Mutations in a minibinder directed at a DUF1579 protein

The target is a DUF1579 domain-containing protein from Actinomycetota.

Target sequence: MTAAGTDAFDFLHGRWQVHNRKLRDVTDPGCHDWVDFDATSEVRPVQHGLGNVDLMEVPDPPDGPPFEGLSLRLYDPTSGTWRIWWSSTRAPGRLDPPVVGRFTSDRGVFDCADVLGGRPVLVRFEWRADPDTPLWQQSFSFDDGASWTPNWTMSFSRVAGSAQPDRRPVRAG

Starting binder: DDDEYRRKRDRLERMLRRSAGDPDAQRAVRLLLDYFDNGTFDEDEFERLLSNDDFSSQFQDVLQSQAYFLDQREEERR

Predicted starting complex, target first:
């Protein structure tokens, strides 16, 4: 079991094909209409392993022209938590407020609050740290955490011949 | 297409109702409904509203998605 430290996201380094399933309207609690689309992702460590950057390319989204997303993930050793920011070409010059959380074993849970056109919502990211097929899911709570509705999944599969981190323990110094 | 158009309009109507507490959100959704109903679209005002720092990117994405659908329908009509 990896400690919830700087190596918690090491499983995600490298290049990925990413299959997305997403609700057509994540802001509508009654939406049940799912769409599928594909992306690629490249994740590189930064800040000597205290963080990583994820560049995701979506060449054929169902709801608009091609776009690129950027995730920045940074570890805070004081709290023992990670923060994850999102930015994309659909909203240039901006970063979303971060979700905050940590892994316990192979499951990471990261939360924040948001407001969707005047309606308060809680946002949850969940990661499964599978070294071969990691999974990410987004859920919203429209009732202050009493119930959670999944609205987006990303299923990762590693690109053949891409660089990936050595799975041996990180070397000191 | 007609079923997808109806579902898109229904989503906008629901979005309008959910946005009752946010006048800028309601204005953005009403611009999209006017586009649906009349073909009239004040794109400059829509883009101004979307550049508002108060909109969540999740909400902004949904608004842009609806506008994209309407633009595609107008192109097909030509």
């Amino acid at each position: 079991m990896t400690a919830a430290g700087t190596d918690a996201f090491d499983f995600l380094h490298g290049r990925w094909q990413v299959h997305n399933r997403k609700l057509r309207d994540v802001t509508d609690p009654g939406c049940h209409d799912w769409v599928d689309f594909d992306a690629t992702s490249e994740v590189r460590p930064v800040q000597h392993g205290l963080g990583n950057v994820d560049l995701m390319e979506v060449p054929d989204p169902p709801d608009g022209p091609p776009f690129e997303g950027l995730s920045l993930r940074l570890y805070d050793p004081t709290s023992g938590t990670w923060r994850i920011w999102w930015s994309s070409t659909r909203a240039p010059g901006r970063l979303d407020p971060p979700v905050v959380g940590r892994f316990t074993s192979d499951r990471g849970v990261f939360d924040c609050a948001d407001v969707l056109g005047g309606r308060p919502v809680l946002v949850r990211f969940e990661w499964r740290a599978d070294p071969d097929t990691p999974l990410w899911q987004q859920s919203f709570s429209f009732d202050d955490g009493a119930s959670w509705t999944p609205n987006w999944t990303m299923s990762f599969s590693r690109v053949a011949g891409s660089a990936q981190p050595d799975r041996r323990p990180v070397r000191a110094g | 297409d007609d079923d997808e158009y109806r579902r898109k309009r229904d989503r906008l109507e629901r979005m309008l109702r959910r946005s009752a507490g946010d006048p800028d959100a309601q204005r953005a959704v009403r611009l999209l409904l006017d586009y649906f109903d009349n073909g009239t679209f004040d794109e400059d005002e829509f883009e101004r509203l979307l550049s508002n720092d108060d909109f969540s990117s999740q909400f902004q994405d949904v608004l842009q998605s609806q506008a994209y659908f309407l633009d595609q329908r107008e192109e097909e009509r030509r």

All structures and binding effects here are computed, and none of the binders has been made or tested.

Round 1. The binder receives R11I/D22E/S56Y/Q60R. Arg11 forms a salt bridge with target Asp33, Asp22 rests against target Gly117, and Ser56 and Gln60 hydrogen-bond to target Asp114 and the Arg90 backbone, respectively. The variant ranks far worse, leaving the starting design as the parent. Its binding mode cannot be modelled reliably, and no single mutation can be blamed.

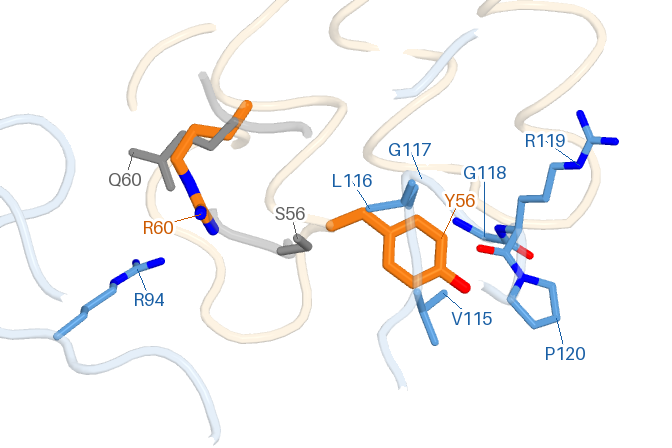
S56Y and Q60R overlaid on the parent's pose near target Arg94 and Val115 to Pro120, with old side chains gray, new ones orange and target residues blue. The close-ups each come from a single predicted structure, whose polar contacts are dashed; the text follows the consensus of the predictions, so the two can differ.

Round 2. D53S alters a binder loop residue that pairs with target Arg94. Predicted binding is essentially unchanged, and the parent stays. Ser53 hydrogen-bonds to Arg94 through its backbone in place of the salt bridge, suggesting that a negative charge is dispensable here.

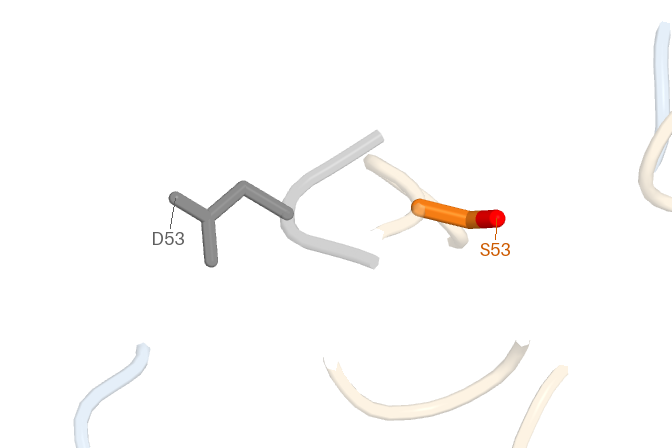
D53S, with the parent overlaid on the variant's pose and no target residue near enough to draw.

Round 3. Y68S replaces a ring in binder helix 4 that lies against the target loop of Asp63, Gly64 and Pro65. This variant is predicted to bind much more weakly and is dropped. Ser68 only grazes Asp63 and Gly64, and new salt bridges from binder Asp61 to target Lys22 and Arg90 do not compensate. Glycine and proline offer a good surface for a flat ring, which serine is probably too small to cover.

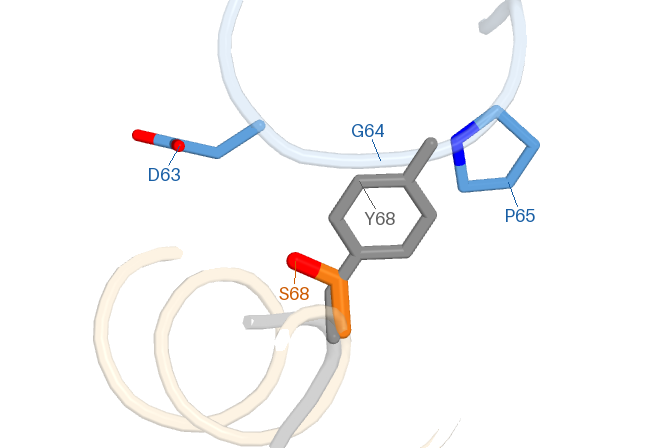
Y68S beside target Asp63, Gly64 and Pro65.

Round 4. The mutations are R14K/L50N/S56M/Q58N. Arg14 pairs with target Asp28, Leu50 skims target Arg94, Ser56 hydrogen-bonds to target Asp114, and Gln58 hydrogen-bonds to target Gln138 while resting on Phe140. The set ranks far below the parent and is discarded. No dependable pose emerges. As in round 1, a bulkier residue replaces Ser56, which may matter, although neither round isolates it.

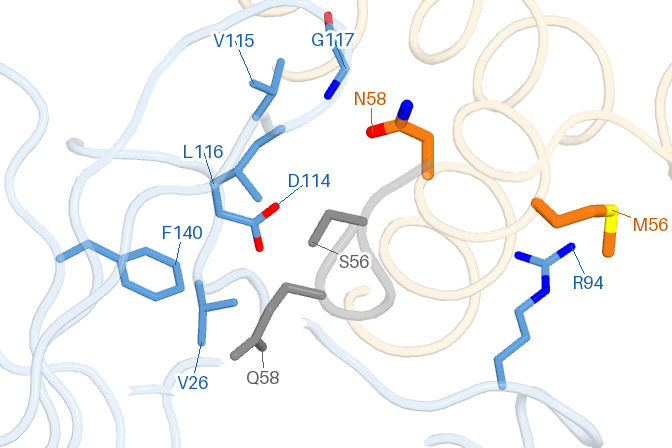
Q58N and S56M overlaid on the parent's pose near target Val26, Asp114, Leu116 and Phe140.

Round 5. S51R lengthens a residue in binder helix 3 that only brushes target Arg94. The ranking hardly moves, so the parent is kept. Arg51 finds no stable partner, as might be expected at the edge of an interface.

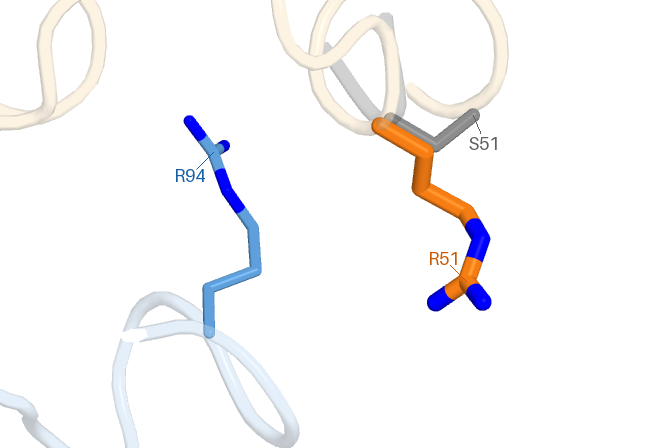
S51R near target Arg94.

Round 6. F55D puts an acid in place of a binder loop phenylalanine that has only marginal contact with target Arg94. The mutation is expected to reduce affinity sharply and is not retained. The complex cannot be modelled with confidence. So slight a contact does not explain the loss; the ring may instead support the binder's own fold.

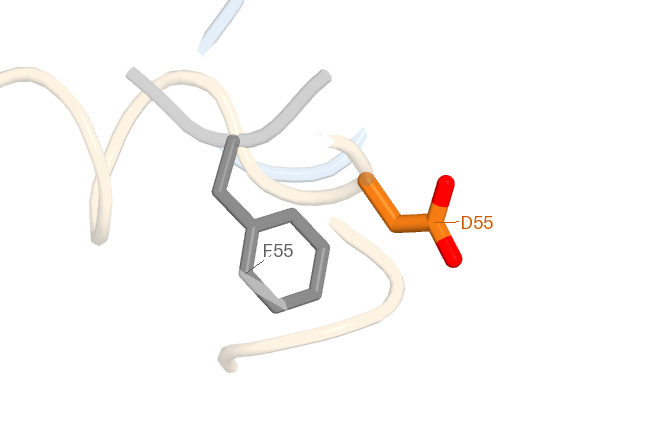
F55D overlaid on the parent's pose, with no target residue close enough to show.

Round 7. K8R changes a lysine in binder helix 1 that sits near the like charge of target Arg24. The variant is predicted to bind more tightly and becomes the parent. Arg8 remains near Arg24 but also forms a salt bridge with target Asp63, probably helped by its longer reach and broad guanidinium group. Elsewhere, binder Glu4 pairs with Arg24, binder Asp61 pairs with target Lys22, and binder Ser19 hydrogen-bonds to the backbone of target Gly117.

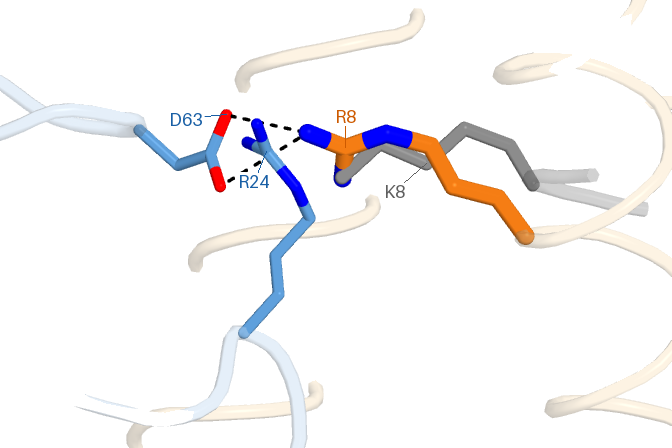
K8R with target Arg24 and Asp63.

Round 8. E4D/D22I/Q60E/S65R is applied next. Glu4 pairs with target Arg24, Asp22 lies on target Gly117 and Gly118, Gln60 hydrogen-bonds to target Arg94 and the Arg90 backbone, and Ser65 touches target Asp63 while hydrogen-bonding to Arg90. Ranking far worse, the combination is set aside. There is no trustworthy pose to interpret. Placing Arg65 beside target Arg90 could cause repulsion, but the other mutations may equally be responsible.

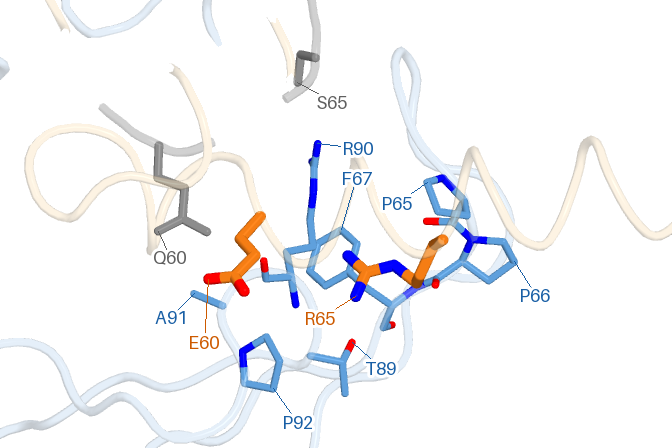
S65R and Q60E overlaid on the parent's pose near target Pro65 to Phe67 and Thr89 to Pro92.

Round 9. In G21A/D53N/S65D/D71K, Gly21 and Asp71 have no persistent target contact, Asp53 now only grazes target Arg94, and Ser65 contacts target Asp63 and Arg90. Together the mutations are expected to enhance affinity, and all pass into the new parent. Ala21 rests on target Gly118, Asn53 makes a backbone hydrogen bond to Arg94, and Asp65 forms a salt bridge with Arg90 despite lying near Asp63. Lys71 has no steady partner, and binder Asp61 gives up its salt bridges. The added packing and the new charge pair plausibly help, but their shares cannot be separated.

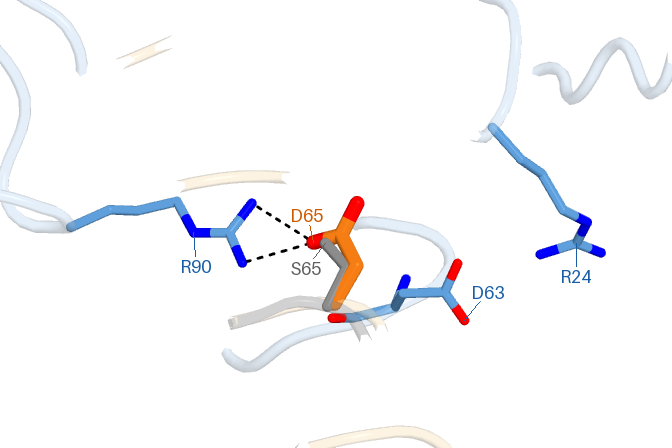
S65D among target Arg24, Asp63 and Arg90.

Round 10. D22F introduces an aromatic ring at the binder loop position resting on target Gly117. Much weaker binding is predicted, and the parent stands. Phe22 lies on Gly118 instead, while binder Arg7 and Arg8 lose their packing against target Asp33 and Arg24. The ring may shift helix 1, or the loop may depend on aspartate for its shape. Glutamate and isoleucine here also appeared in poorly ranked sets.

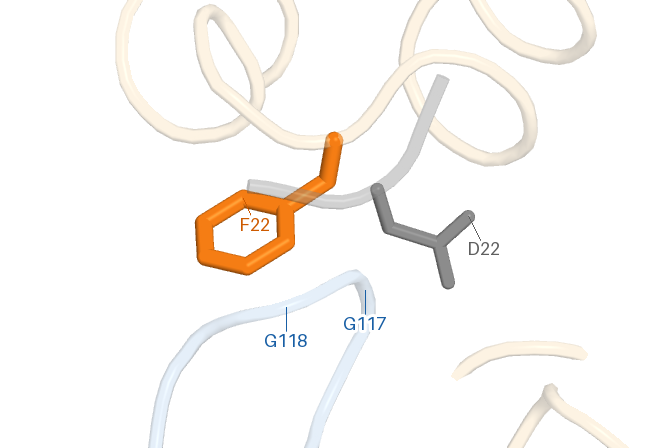
D22F beside target Gly117 and Gly118.

Round 11. A25H enlarges an alanine in binder helix 2 that also sits against target Gly117. It ranks far worse and is not carried forward. His25 keeps that contact, but binder Arg7 and Arg8 again lose packing, and binder Ser57 loses its backbone hydrogen bond to target Asp96. The likely cause is a close fit at Gly117, where extra bulk displaces the binder.

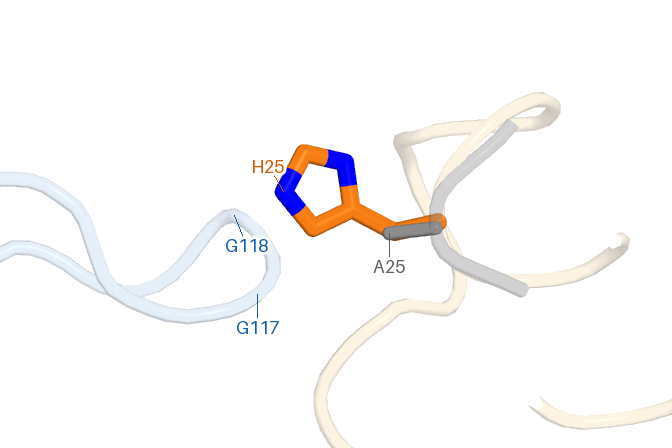
A25H next to target Gly117 and Gly118.

Round 12. The set is E4D/R8M/A21V/Q64F. Glu4 and Arg8 form salt bridges with target Arg24 and Asp63, respectively, Ala21 touches target Gly118, and Gln64 lies on target Arg90 and hydrogen-bonds to its backbone. A large drop in affinity is predicted, so the parent remains. Val21 still meets Gly118, and Phe64 packs against target Pro65 and Arg90 without the hydrogen bond. Asp4 and Met8 disengage, and binder Arg7 loses target Asp33. Loss of the helix 1 charge pairs probably contributes.

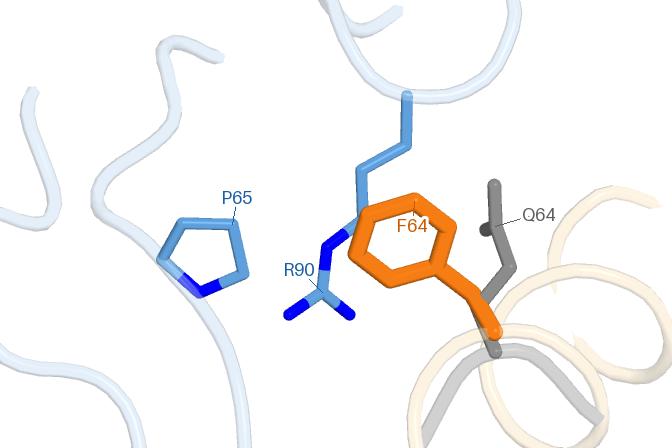
Q64F with target Pro65 and Arg90.

Round 13. E4A/R8L/S19K/D61M again replaces Glu4 and Arg8, the partners of target Arg24 and Asp63. It also changes Ser19, which hydrogen-bonds to the backbone of target Gly117, and Asp61, which rests on target Arg90. The design falls far down the ranking and is abandoned. Its pose is too uncertain to read, though alanine and leucine cannot supply the former salt bridges.

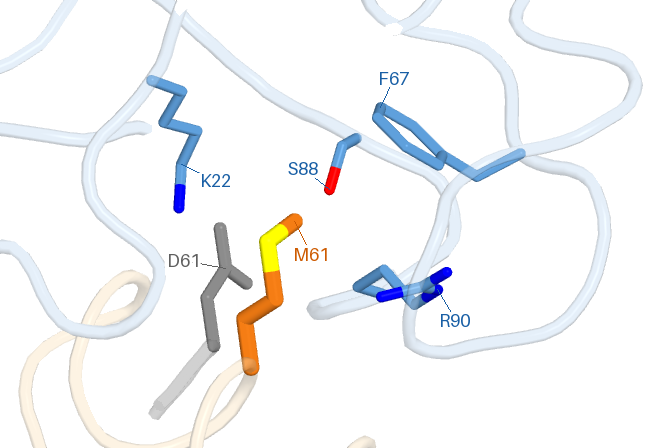
D61M near target Lys22, Phe67, Ser88 and Arg90.

Round 14. R8E/A21H/N53S/D54R reverses the charges of Arg8, which pairs with target Asp63, and Asp54, which skims target Arg94. Ala21 touches target Gly118, and the Asn53 backbone bonds to Arg94. The variant is predicted to bind more weakly and does not replace the parent. Glu8 pairs with target Arg24, but binder Glu4 and Arg7 lose their salt bridges. His21 scarcely reaches Gly118, Ser53 loses contact, and Arg54 sits near the like charge of Arg94. The new pair apparently cannot offset these changes.

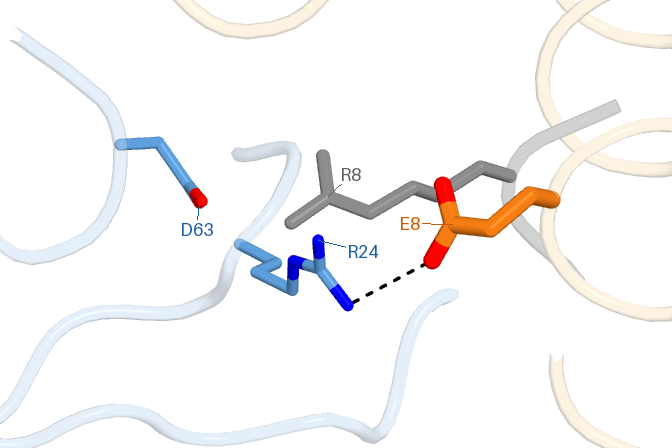
R8E with target Arg24 and Asp63.

Round 15. The binder takes R7E/R11S/Q58N/Q64L. Both arginines pair with target Asp33, and Arg11 also lies on target Asp25, Asp28 and Cys31. Gln58 contacts target Gln138 and Phe140, and Gln64 contacts target Arg90. Expected affinity is about the same, and the parent is retained. Glu7 disengages, while Ser11 hydrogen-bonds to Asp25. Asn58 and Leu64 keep their packing on Phe140 and Arg90 but lose the hydrogen bonds. Binder Arg18 gains a salt bridge with Asp25, which may compensate. Q58N alone therefore seems unlikely to explain round 4.

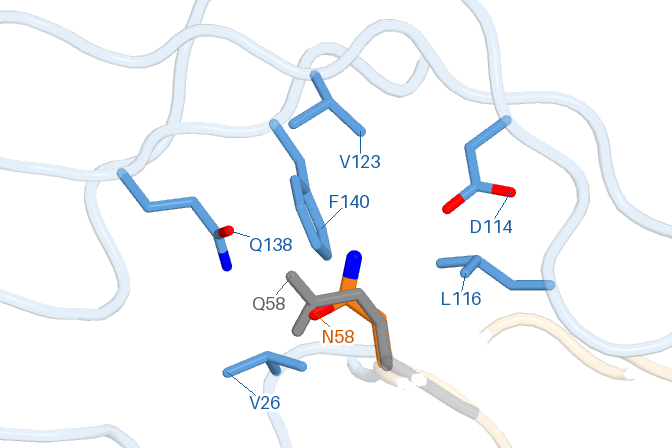
Q58N among target Val26, Asp114, Leu116, Gln138 and Phe140.

Round 16. E4D/R8N/A21K/D61N alters the residues that contact target Arg24, Asp63, Gly118 and Arg90, in that order. It ranks worse and is not adopted. Asn61 adds a backbone hydrogen bond to Arg90, but Lys21 only brushes Gly118, Asp4 and Asn8 lose contact, and binder Arg7 leaves target Asp33. The shorter side chains at positions 4 and 8 probably cannot reach their partners.

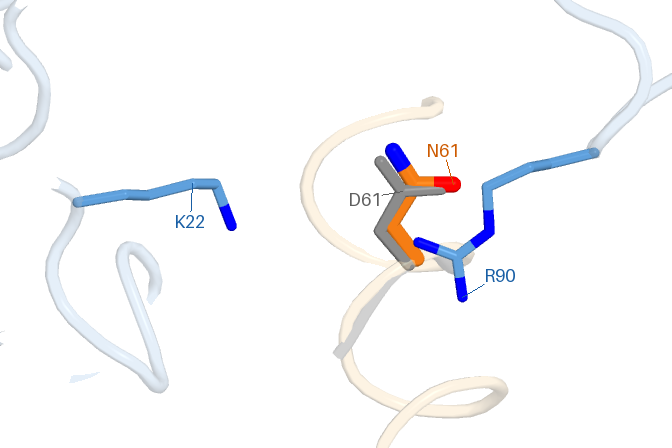
D61N near target Lys22 and Arg90.

The best design overall is that of round 9, carrying K8R/G21A/D53N/S65D/D71K. It is predicted to bind more tightly than the starting design, and its interface is modelled with confidence.

Final binder: DDDEYRRRRDRLERMLRRSAADPDAQRAVRLLLDYFDNGTFDEDEFERLLSNNDFSSQFQDVLQDQAYFLKQREEERR

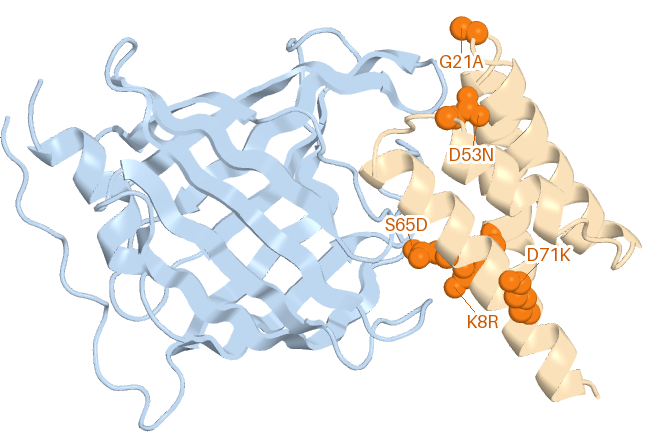
The final complex, with the target pale blue, the binder pale orange and side chains that differ from the start as orange spheres.

Against this target, the predictions favor long charged side chains on binder helix 1. Arg8, which reaches target Asp63, is the only isolated improvement, and Glu4 complements target Arg24. Every set replacing Arg8 ranks worse, although each contains other mutations. Binder Arg14 and Arg18 pair with target Asp28, while the links to target Asp33 appear replaceable.

On helix 4, the predictions favor a large ring at position 68, as in tyrosine, over target Asp63 to Pro65. Binder Asp65 facing target Arg90 belongs to an improved set. The small polar Ser56 and Ser57 meet target Asp114 and Asp96, and Gln60 bonds to the Arg90 backbone. Binder Phe59 covers target Leu116 and Gly117, and glutamine or asparagine at 58 rests on target Phe140.

Near target Gly117 and Gly118, compact binder residues fare best: Ala21, Asp22 and Ala25. Positions 51 and 53 tolerate the changes tried. The predictions argue against adding bulk at 22 or 25, shrinking Tyr68 to serine, or replacing Phe55 with an acid, even though that ring hardly meets the target.